The target is a bacterial metal-dependent hydrolase, or possibly one domain of it.

Target sequence: MRTVGHIITSAGVSCASYYVYRSRKAALASFLVGFLIDLDHIFDYVRAHGWKFNWVMFKEASHENYSGKLYLPLHSYELLALFFLLFKGKSRQPYRVGITVSILTHLLLDQRCNPSRKVGTYFLASRIRKRFNANQILHPDYRTASHNHSHQRKHKH

Starting minibinder: DPRIFALRSRLRYNLGNADGLKEYADSDDPDDDDEDREYAKYRAAGVRRLVEDIRYELAALEAQ

Backbone model:
Amino acid sequence: MRTVGHIITSAGVSCASYYVYRSRKAALASFLVGFLIDLDHIFDYVRAHGWKFNWVMFKEASHENYSGKLYLPLHSYELLALFFLLFKGKSRQPYRVGITVSILTHLLLDQRCNPSRKVGTYFLASRIRKRFNANQILHPDYRTASHNHSHQRKHKH
Amino acid sequence: DPRIFALRSRLRYNLGNADGLKEYADSDDPDDDDEDREYAKYRAAGVRRLVEDIRYELAALEAQ
């Protein structure tokens, strides 16, 4: 799902959060995390290329990984569940629910809209077990493209 | 030189990709299909040939 789509859905979650809790700060937090979670792609870029950051290469990369590894530390259902369980308190409830719903919506839309995602892609434990190997974490390209053509076409590129 | 930077970026990506494909092909994770492992083995050979082409081109540019 493109960044614009996440901004739009994050605004929707933010509005719903404000309607329920009437907290402008919690609604803003829900809005921001819903698309800023994708900044964890910068972590993956830096691990591949070091501190010599080229913004054009970052934005123009056609691959979801930069070295055959896929870390994406913030795209993790387990960390989200841990946040929800640990971030308790009456005054924190609007943030707890708003942030959790916003991030969960982002992850679910990513999985629905990006055909390269497996069921386990956003489970951190699965990525750790697979040693963050992007080729194992994501669907192979022949499964994410039309299968009307033989997979031999994919080997020519 | 931006051409050298681009080639080094592609080389790093494809070296990591080749290693990941080999590791996947050799894995025994029950969640993965044997068809996908065989595809990974086939892909690794193709990526290694691409790495050789990139290394040749990079060496030519760096010798200038």

All structures and effects on binding described here are computed, and none has been tested by experiment.

What happens when the binder's Leu21 goes to Phe and its Glu23 to Arg? The variant is predicted to bind far more weakly. In the starting design, our first template, Leu21 rests against the target's Asn135 and Glu23 forms a salt bridge with the target's Arg131. The variant cannot be placed reliably. Charge repulsion or a bulkier ring could be responsible, but this trial cannot separate them.

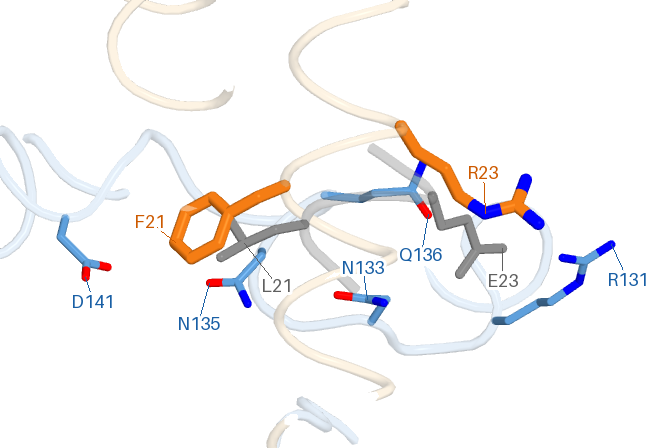
Leu21 to Phe and Glu23 to Arg near the target's Arg131 and Asn135, with old side chains gray, new ones orange and target residues blue. Dashes in these pictures mark polar contacts in a single prediction; the description keeps to bonds found in a majority of the models.

What about Ser27 to Thr, in the binder's loop? It scores far below the template. Ser27 only grazes the target's Gln136, yet with Thr the model finds no convincing arrangement. So faint a contact does not explain the loss.

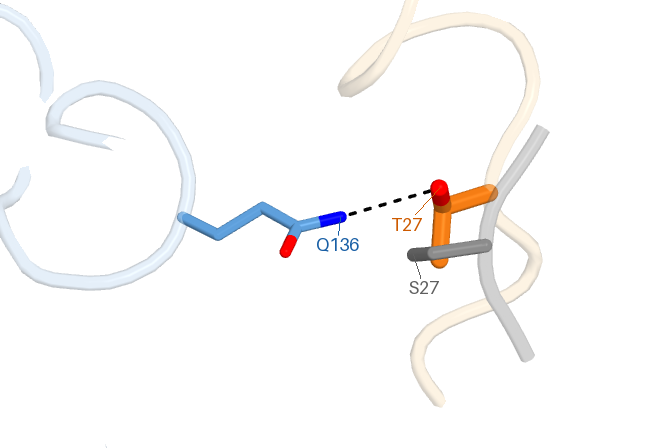
Ser27 to Thr beside the target's Gln136.

How does Phe5 to Met fare, in the binder's first helix? We expect a much weaker binder. Phe5 lies against the target's Asn54 and Met57, while the Met variant has no dependable pose. A flexible chain may be a poor substitute for a flat ring here.

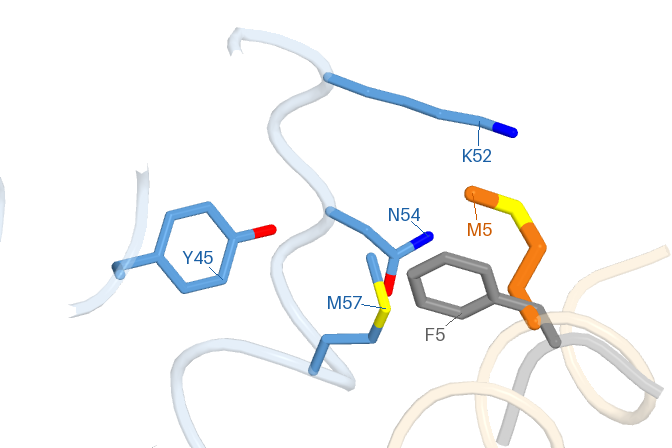
Phe5 to Met near the target's Lys52, Asn54 and Met57.

What does the binder's Glu23 to Leu do on its own? Predicted binding is much weaker, and the position of the binder becomes uncertain. Leu cannot form the salt bridge to the target's Arg131. Both replacements tried here remove the negative charge, which suggests that it matters.

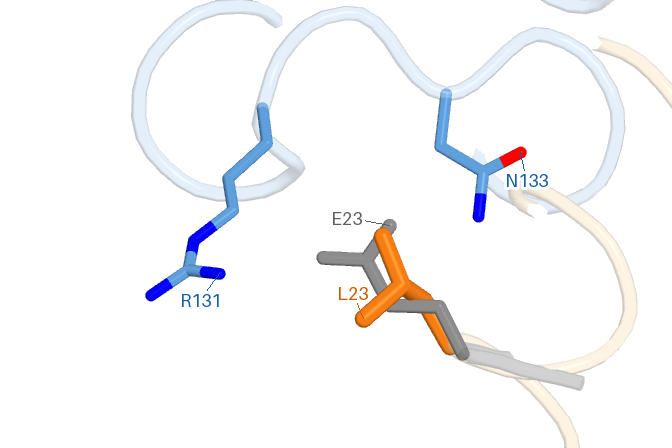
Glu23 to Leu, laid onto the template's pose, near the target's Arg131 and Asn133.

Suppose we combine Tyr13 to Trp in the first helix with Tyr39 to Lys in the second? The pair scores far below the template. Tyr13 packs against the target's Asn65 and Tyr66, and Tyr39 against its Pro140, Asp141 and Tyr142. With one ring enlarged and the other removed, no trustworthy complex emerges, and either change could be the cause.

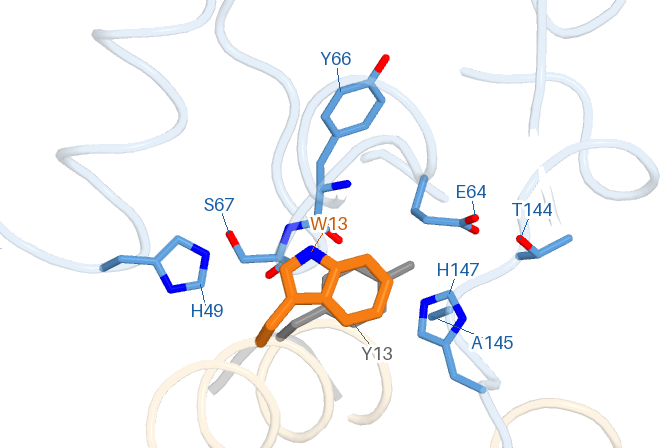
Tyr13 to Trp near the target's His49, Tyr66 and Ser67.

What comes of Gly20 to Ser, in the first helix? This design is predicted to bind more tightly, and it becomes the template. Gly20 offers only a backbone hydrogen bond to the target's Asn133. Ser keeps it, nestles against the target's Gly68, and adds hydrogen bonds to that residue's backbone and to Asn133 and Asn135. A small hydroxyl seems well suited to this polar spot.

Elsewhere, the binder's Glu23 and Arg43 gain hydrogen bonds to the target's Asn133 and Asn135, respectively. Its Asp33 and Asp36 lose salt bridges to the target's Arg143, and its Glu35 loses packing against the target's Tyr142.

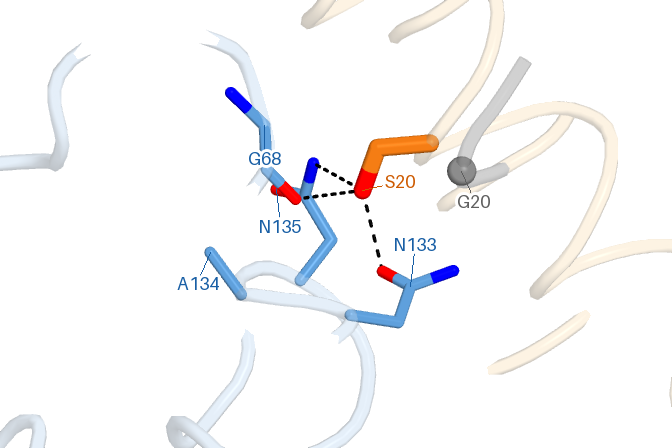
Gly20 to Ser among the target's Gly68, Asn133 and Asn135.

And Asp36 to Trp, in the second helix? The variant is expected to be a weaker binder. Asp36 now only brushes the target's Tyr142, whereas Trp packs against both Pro140 and Tyr142, and the binder's Tyr13 also reaches the target's Ser67. The added contact does not account for the result, though losing an acid near the target's Arg143 might.

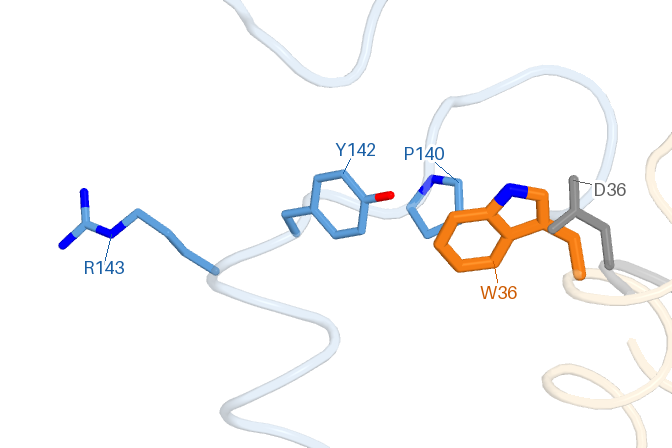
Asp36 to Trp by the target's Pro140, Tyr142 and Arg143.

What if Arg12 goes to Ile in the first helix, and Asp33 to Pro in the loop? Together they score above the template, and both are carried forward. Arg12 hydrogen-bonds to the backbone of the target's Ala48 and His49, while Ile packs against His49 instead. Neither Asp nor Pro at position 33 holds a lasting contact. The binder shifts, bringing its Tyr13 against the target's His63 and its Glu23 into a salt bridge with the target's Lys69. Nonpolar packing or a stiffer loop could help, but neither replacement can be credited alone.

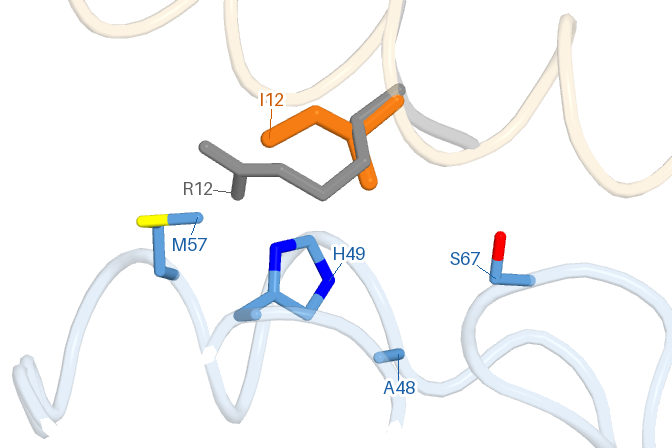
Arg12 to Ile near the target's Ala48 and His49, with the old binder laid onto the new pose.

What does Ser27 to Thr do in this template? Tighter binding is predicted, so Thr27 is kept. Where Ser skims the target's Gln136, Thr hydrogen-bonds to its Arg131. The pose moves again: the binder's Glu23 gives up the target's Lys69 and packs against Arg131, and the binder's Asp36 meets the target's Pro140. This same replacement scored far below the starting design, so its value appears to depend on the changes made since, perhaps through how they position the loop.

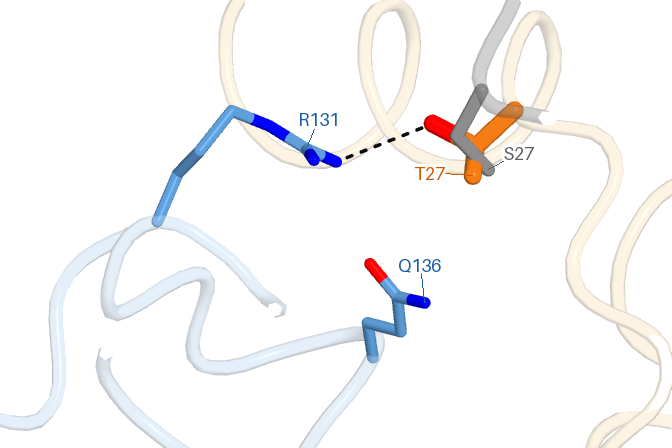
Ser27 to Thr near the target's Arg131 and Gln136.

How about Gly16 to Ala, in the first helix? It scores below the template. Gly16 lightly touches the target's Ser67 and Gly68, and Ala presses against Ser67. The binder's Glu23 regains the target's Lys69 but stops packing against Arg131. The binder's Phe5 also leaves the target's Lys52, and its Asp32 loses a salt bridge to the target's Lys118. Even a methyl group may be enough to nudge the helix out of place.

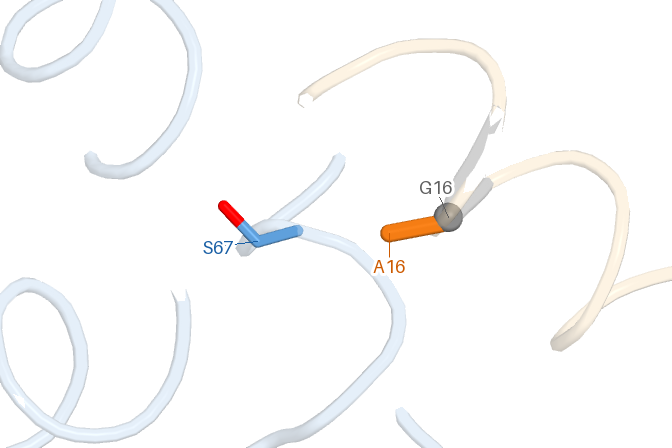
Gly16 to Ala beside the target's Ser67, with the old binder laid onto the new pose.

Where does the binder's Ser20 to Asp lead? To a far weaker binder, by prediction, with no well-defined pose. Ser20 hydrogen-bonds to the target's Gly68, Asn133 and Asn135. Since Gly is tolerated and Ser is favored, the site probably has little room for a larger, charged group that cannot donate a hydrogen bond.

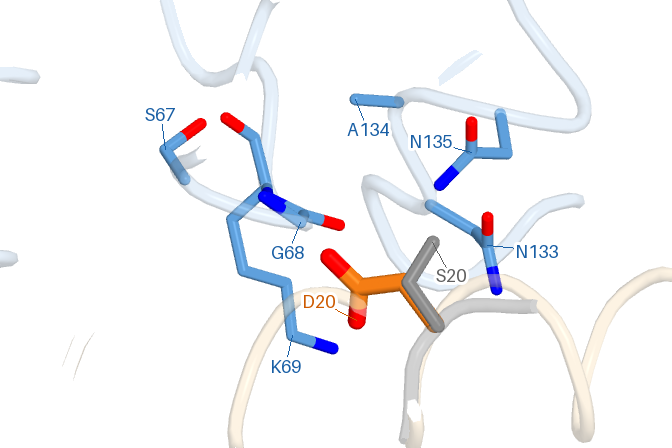
Ser20 to Asp, laid onto the template's pose, near the target's Gly68, Asn133 and Asn135.

What follows from Asp32 to Gln, in the loop? The design is predicted to bind much more weakly. Asp32 makes a salt bridge with the target's Lys118 and a hydrogen bond with its Gln136. With Gln, which is longer and neutral, the binder finds no clear resting place, plausibly because the charge pairing is gone.

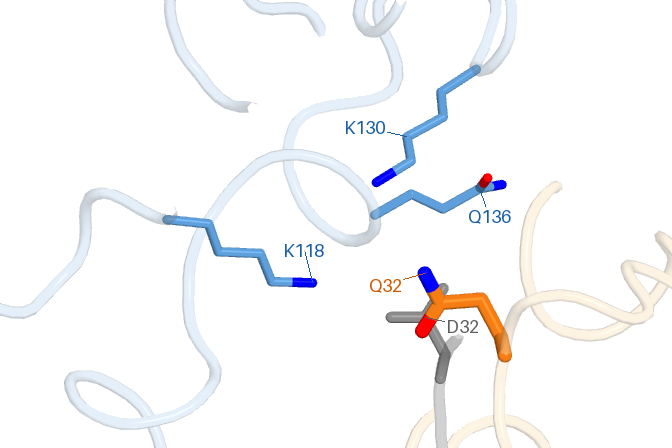
Asp32 to Gln near the target's Lys118, Lys130 and Gln136.

And if Glu35 goes to Ile, in the second helix? The score falls far below the template's. Glu35 scarcely meets the target's Tyr142, and Ile makes no consistent contact, but the whole binder shifts. Its Glu23 packing and Thr27 hydrogen bond to the target's Arg131 disappear, and its Asp29 swaps the target's Arg129 for Lys130. New contacts from the binder's Ser20 to the target's Asn135 backbone, and from its Tyr24 to the target's Pro140, apparently do not compensate. The local contacts leave the shift itself unexplained.

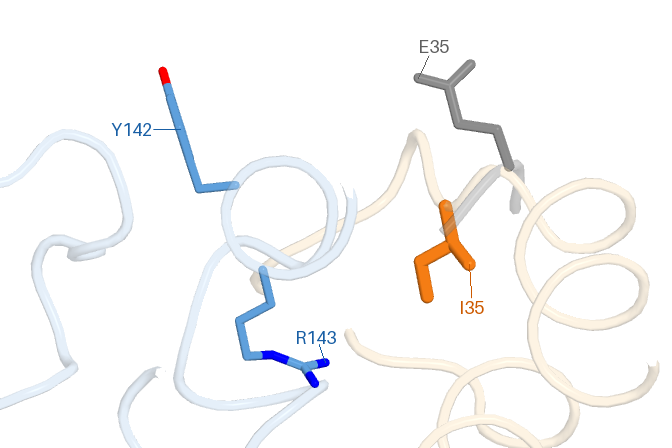
Glu35 to Ile near the target's Tyr142 and Arg143.

What is the effect of Asn17 to Val, in the first helix? A much weaker binder is expected, and its placement is unresolved. Asn17 hydrogen-bonds to the target's Asn135. Val's nonpolar side chain cannot do so, which likely accounts for some of the loss.

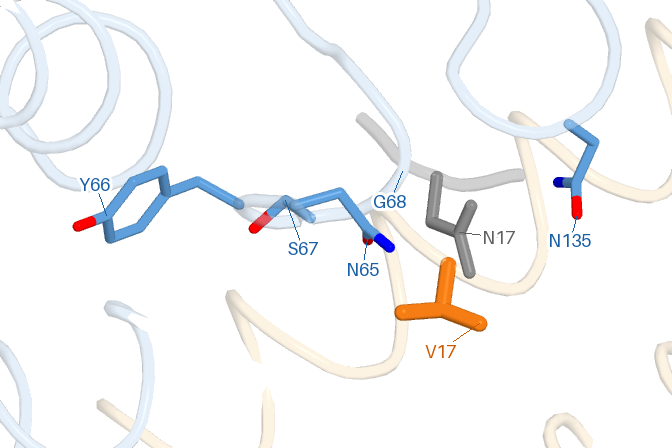
Asn17 to Val near the target's Tyr66, Ser67 and Asn135.

How does Asn14 to Leu compare, in the same helix? It is predicted to bind more weakly. Neither residue stays in touch with the target, although the binder's Phe5 loses its packing against the target's Lys52. Any effect is presumably indirect.

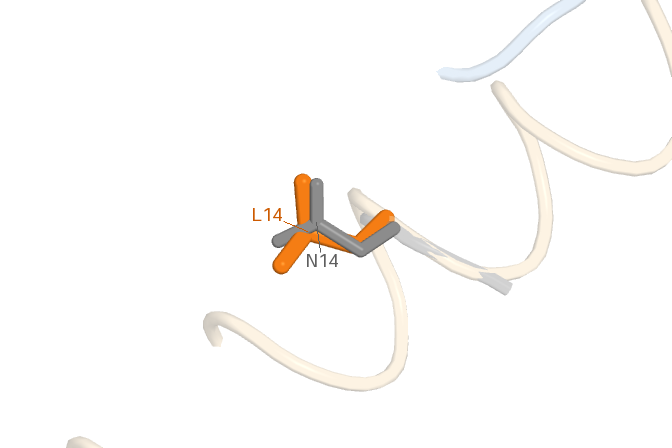
Asn14 to Leu, with the old binder laid onto the new pose and no target residue close enough to draw.

What about the binder's Phe5 to Tyr? It scores about level with the template, so Phe stays. Phe packs against the target's Lys52 and Asn54. Tyr keeps the Asn54 contact and hydrogen-bonds to the Lys52 backbone instead. Taken with the earlier Met result, this suggests that the ring matters more than the hydroxyl.

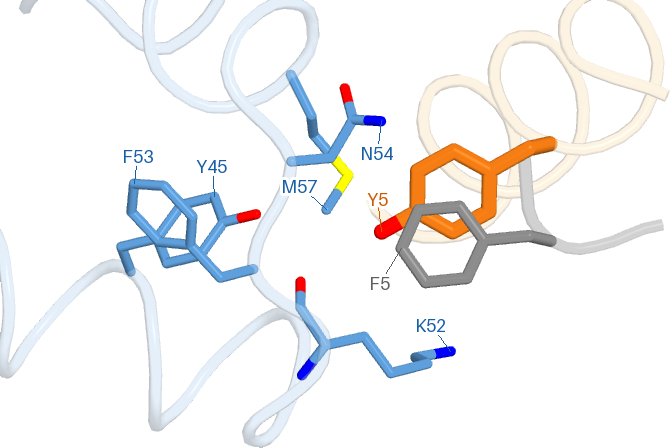
Phe5 to Tyr near the target's Lys52, Phe53 and Asn54.

The best design carries Arg12 to Ile, Gly20 to Ser, Ser27 to Thr and Asp33 to Pro. It is predicted to bind far more tightly than the starting design, with a confidently modeled interface.

Final sequence: DPRIFALRSRLIYNLGNADSLKEYADTDDPDDPDEDREYAKYRAAGVRRLVEDIRYELAALEAQ

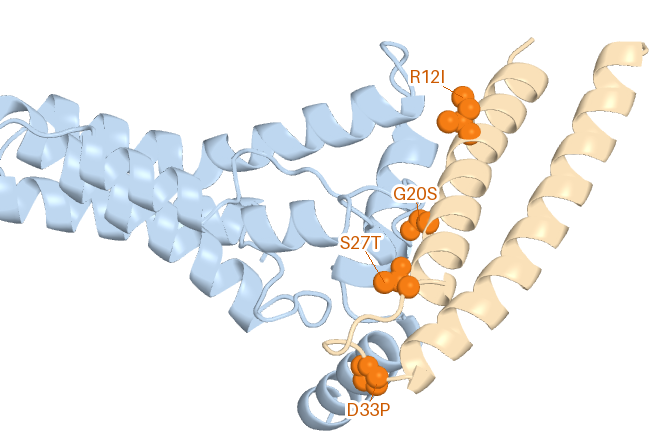
The final complex, with the target pale blue, the binder pale orange and the side chains that differ from the start as orange spheres.

So what does this target want from a binder? The predictions favor small polar side chains facing its Gly68, Asn133 and Asn135, namely Asn17 and Ser20, with Gly16 leaving room nearby. They favor acids opposite its positive charges: Glu23 for Arg131 and Asp32 for Lys118, joined in the final model by Asp29 and Asp31 for Arg129 and Asp36 for Arg143. The binder's Arg43 pairs the other way, with the target's Asp141. Position 5 appears to need an aromatic ring, while the binder's Tyr13, Leu21, Tyr24 and Tyr39 supply further packing. Ile12 and Pro33 are supported only as a pair, and Thr27 only with those and Ser20 in place.

The predictions argue against removing the acids at binder positions 23 and 32, adding bulk at 16 or 36, putting Asp at 20, and introducing greasy side chains at 14, 17 or 35, even where the original residue hardly meets the target.